# Shaping a Minibinder for the Exodeoxyribonuclease 7 Small Subunit

The target is the small subunit of exodeoxyribonuclease 7 from Eubacterium, or possibly one domain of it.

Target sequence: MENKKNIEQNFNEVEKIIEAMQKEDVTLDESFKLYNQGLKIIKDCNQQIETIEKQIKIINEEAQQNV

Starting minibinder, 89 residues: PSREEIMAQLRREFKESVEAARNAGTLSGRHAAMIAALYLAVTLGIYRQGSLTPEQRREYNAIIEEQGPSKFKPVREAARQLREAVEAM

Computed backbone of the complex, before any changes:
């Protein structure tokens, strides 16, 4: 519901996907499915991240770029 | 470098990307590290399988072209390694 908590929940899901991809017995087809799931979650966050990133970019141009 | 050396390097870089995502101080930094980790994990899967079907080759080439150049160096570097893995198969 809240944007901050949704972003953290989504990142936690991506971390679990990445952990599943770390296993030595993961097939290439499973890795591709997990990649697509993780990328979709990150893309769903992307608009929120872009909004925050624009505000951070303005602040960083005053202090120092940090990208 | 041998296949085993390449895979050992990729495992180290994958671990570094996962740690970078956990320790990122910005949302964009965490976002970039997670994308890099996803690319590296697929790349490791390619080397582990050792060959690609024609369908898998088309899918991985599409990943490379769909993402395009990223402004984040870790993502560009991970995408380059994925391309190298596909070409090596």

The site is mostly helical. Nonpolar target residues, including F11, I18, L28, F32, Y35 and I42, lie among charged ones such as E15, D29 and K43. The binder meets them with three helices, chiefly helix 2.

All structures and binding effects described here come from computation rather than experiment. Residues belong to the binder unless identified as the target's.

## Helix 2 and the adjoining positions

The first mutant, I46R, replaces an isoleucine resting against target L28. Predicted binding is much weaker. No reliable bound structure emerges, plausibly because a charged side chain makes a poor partner for leucine.

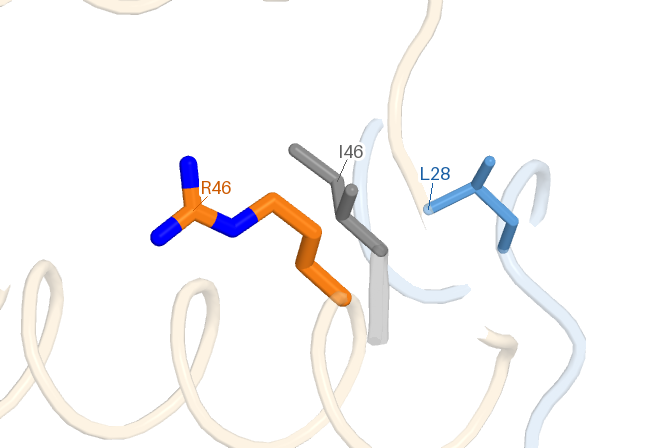
I46R beside target L28, with the old side chain gray, the new one orange and target residues blue. Here and below, any dashes link polar atoms that lie close in one sampled model; only those that persist from model to model count as bonds in the text.

L38K/Q67V changes a leucine contacting target I18, Y35 and G38, and a helix 3 glutamine grazing target Y35, L39 and K43. Predicted affinity is lower, and the binder's placement is uncertain. Burying lysine's charge is a likely cost, although neither substitution is tested alone.

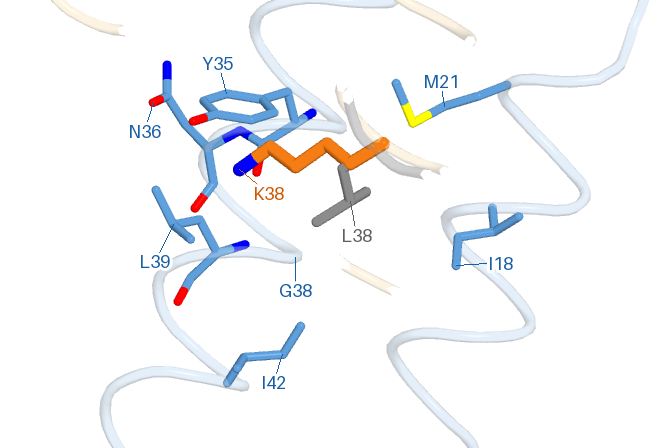
L38K laid onto the earlier pose, near target I18, Y35 and G38.

L38M/L52Y alters the same leucine and a loop residue that only brushes target L28. Predicted binding is about the same, so the start remains the running best. M38 keeps leucine's partners and adds target V14 and M21, while Y52 stays peripheral. A flexible, nonpolar replacement appears acceptable at position 38.

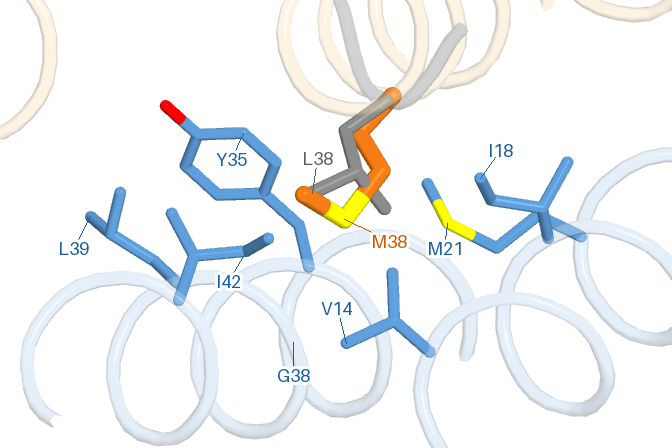
L38M among target V14, I18, M21, Y35 and G38.

## The flanking helices

Y60G removes a helix 3 ring that lies against target L28 and F32. Predicted affinity is much higher, and this mutant becomes the running best. Glycine scarcely reaches target F32, but A37, V42 and Q56 gain contacts with target I18, F32 and L28, respectively. The tyrosine may have kept the surrounding surfaces from settling together.

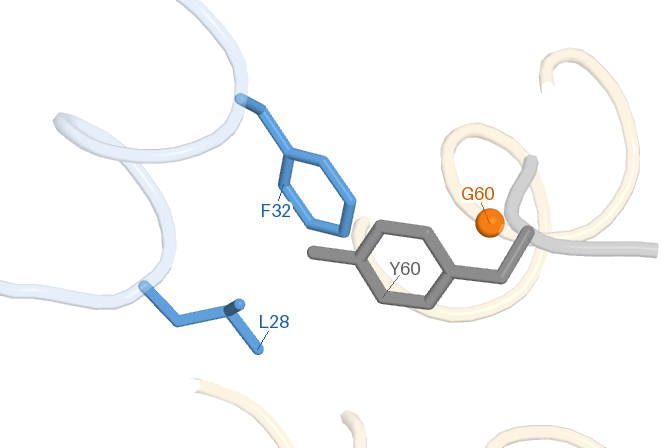
Y60G beside target L28 and F32.

On helix 1, R11F replaces an arginine that forms a salt bridge with target E24. The result is far weaker predicted binding, with no dependable model of the complex. Phenylalanine cannot pair with a carboxylate, which suggests that this polar link matters.

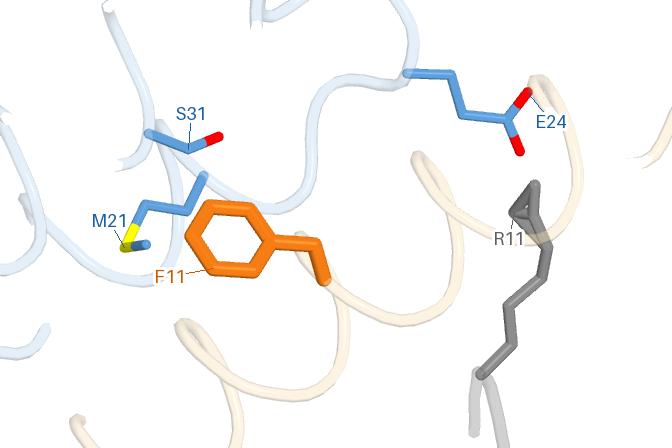
R11F laid onto the earlier pose, near target M21, E24 and S31.

R11N/R30N changes that arginine and another on helix 2, which touches target F11 and pairs with target E15. Predicted affinity is far lower, and the docking is unresolved. Short, neutral asparagine can supply neither salt bridge, though each position's share of the loss is unknown.

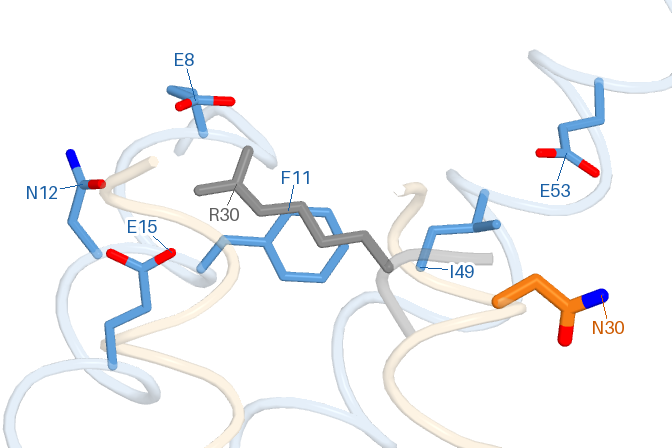
R30N laid onto the earlier pose, near target E8, F11 and E15.

## Along the face of helix 2

M34G removes a side chain lying across target F11, V14, E15 and I18. Predicted binding is weaker. Glycine only skims target I18 and I42, and R30 loses its salt bridge to target E15. Lost packing and a more flexible helix could both contribute.

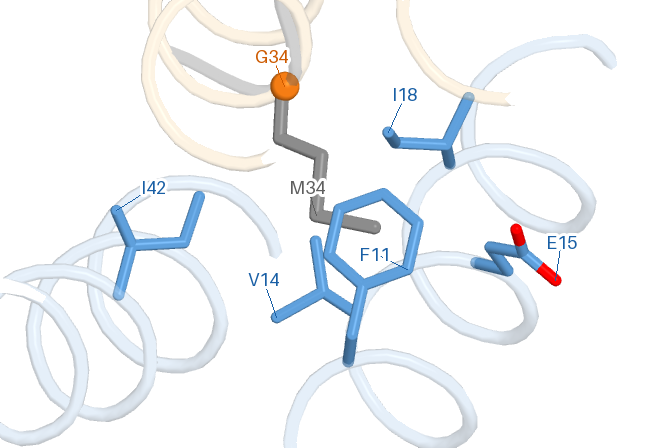
M34G facing target F11, V14, E15, I18 and I42.

M34I/E59K alters the same methionine and a helix 3 glutamate that touches target F32 near the like charge of target D29. Predicted affinity is essentially unchanged, and neither substitution is kept. I34 contacts target F11, V14, I18 and I42, apparently standing in for methionine. K59 still touches target F32, and removing the repulsion brings no evident gain in this pairing.

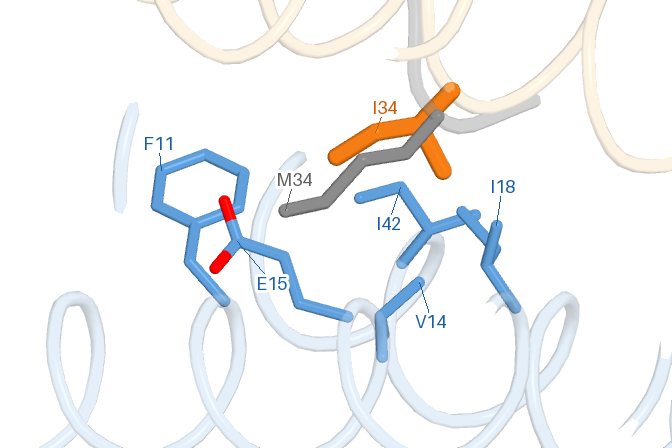
M34I among target F11, V14, I18 and I42.

In A37W/Q49I, the original alanine meets target I18 and the glutamine meets target L28. This mutant has much lower predicted affinity and cannot be placed reliably. Tryptophan may overfill the space that alanine occupies, but Q49I could also be responsible.

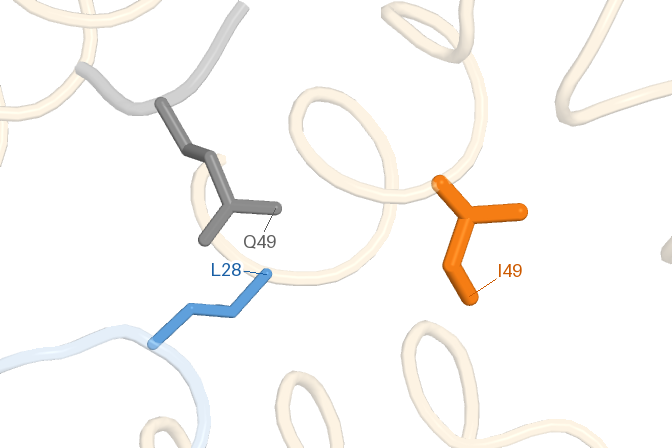
Q49I laid onto the earlier pose, beside target L28.

## Nonpolar contacts on helices 1 and 3

F14I replaces a helix 1 ring touching target I18 and Q22. Predicted binding is stronger, and F14I joins Y60G in the running best. I14 retains target Q22, whose backbone now accepts a hydrogen bond from R11, and V18 reaches target E15 and I18. The smaller residue may let helix 1 sit closer, outweighing the loss of R30's bridge to target E15 and M34's contact with target I18.

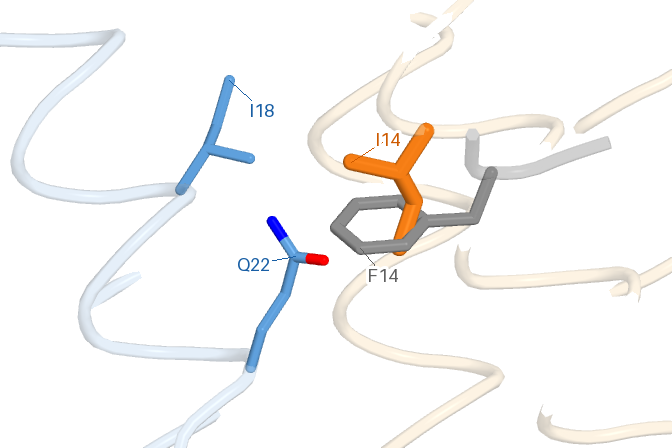
F14I beside target I18 and Q22.

I14M/I63E changes two isoleucines, one against target Q22 and the other against target F32 and Y35. Predicted affinity is much lower, with no trustworthy bound arrangement. Glutamate probably suits the aromatic patch poorly, although its effect cannot be separated from that of I14M.

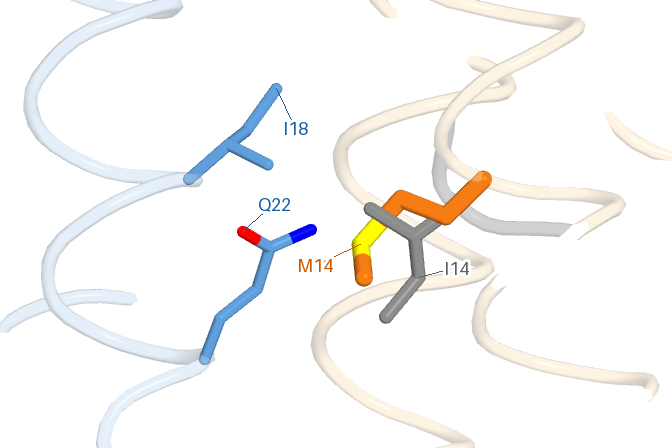
I14M beside target I18 and Q22.

## Around target F11, Y35 and I42

M34T shortens the methionine, which now contacts target F11, V14 and E15. Predicted binding holds steady, and the running best is unchanged. Threonine touches target F11, V14 and I42, while R22 gains target E15 and L38 gains target V14, perhaps compensating for its shorter reach.

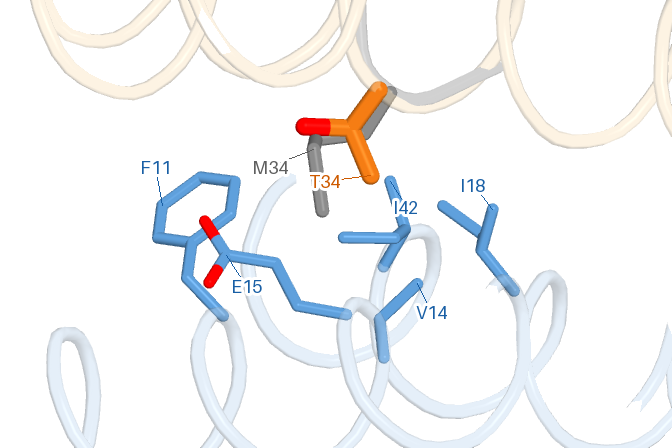
M34T among target F11, V14, E15 and I42.

M34W puts a large ring in place of that same methionine. Again predicted affinity is similar, and M34 stays. Tryptophan keeps methionine's partners and adds target I18 and I42, while R30 loses a salt bridge to target E8. The position seems to need a side chain but to accept many shapes.

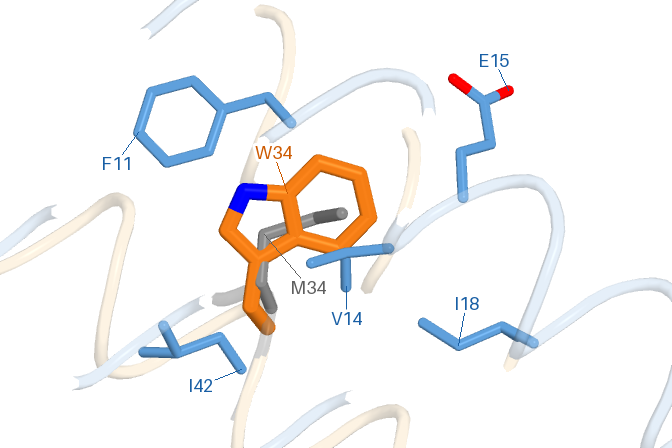
M34W among target F11, V14, E15, I18 and I42.

I35W/Q67W enlarges an isoleucine resting on target I42 and a glutamine at the fringe of target L39. Predicted binding is far weaker, and the complex is poorly defined. Crowding by either ring is a plausible cause.

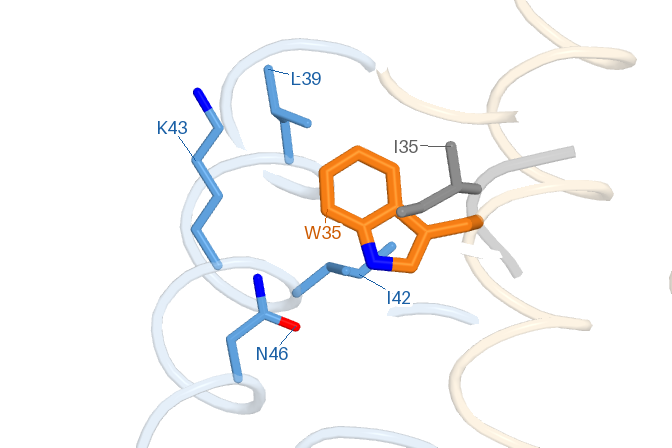
I35W near target L39, I42, K43 and N46.

I63W replaces the helix 3 isoleucine that meets target F32 and Y35. Lower predicted affinity follows. Tryptophan keeps both partners and contacts are added elsewhere, so the contacts do not explain the decline.

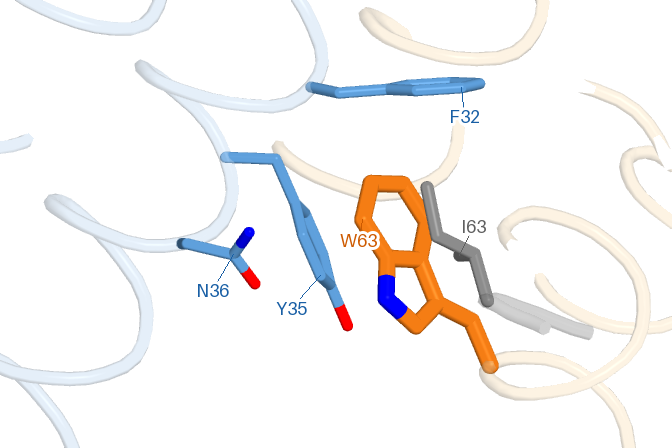
I63W beside target F32, Y35 and N36.

L38Y changes the leucine seated against target I18, Y35 and G38. Predicted binding is much weaker. Yet tyrosine keeps these partners, adds target V14, I17, M21 and I42, and hydrogen-bonds to the backbone of target G38. Fitting a rigid ring and burying its hydroxyl may cost more than those contacts return.

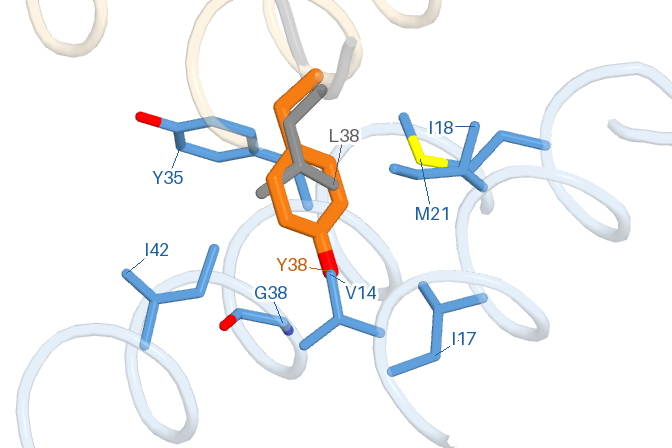
L38Y among target V14, I17, I18, M21, Y35, G38 and I42.

H31I/Y39I replaces two helix 2 residues. The histidine touches target I42 and hydrogen-bonds to target N46, while the tyrosine lies against target Y35. Predicted affinity is higher, and both substitutions are kept. I31 gives up the hydrogen bond but contacts target F11, I42 and N46. I39 hardly reaches target Y35, which now hydrogen-bonds to Q67. Better nonpolar packing at 31, extra room at 39, or both may account for the gain.

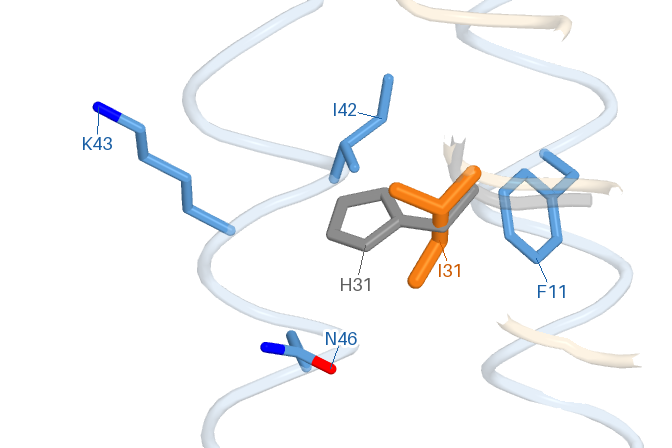
H31I among target F11, I42, K43 and N46.

## The whole interface

The best design overall carries F14I/H31I/Y39I/Y60G. Its predicted binding is much stronger than that of the start, and its interface is modelled with confidence.

Final sequence: PSREEIMAQLRREIKESVEAARNAGTLSGRIAAMIAALILAVTLGIYRQGSLTPEQRREGNAIIEEQGPSKFKPVREAARQLREAVEAM

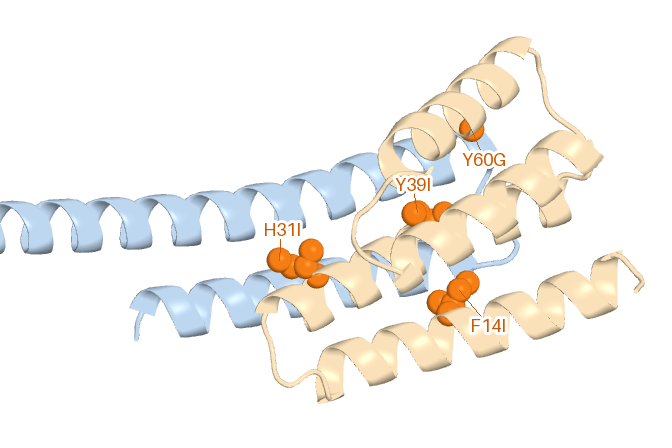
The final complex, with the target pale blue, the binder pale orange and side chains that differ from the start as orange spheres.

The predictions favor a nonpolar stripe along helix 2. I31 and I35 meet target I42, L38 sits against target I18 and Y35, and I46 covers target L28. Position 38 suits leucine or, apparently, methionine, whereas position 34 accepts side chains from threonine to tryptophan but fares worse as glycine. Alongside this stripe, the models prefer isoleucine at 14 and 63, glycine over tyrosine at 60, and arginine at 11 to pair with target E24.

They disfavor charges facing nonpolar patches and large rings at 38 or 63, and possibly at 35 and 37. On this target, side chains that leave room for their neighbors to pack tend to give stronger predicted binding than bulky ones that simply touch more.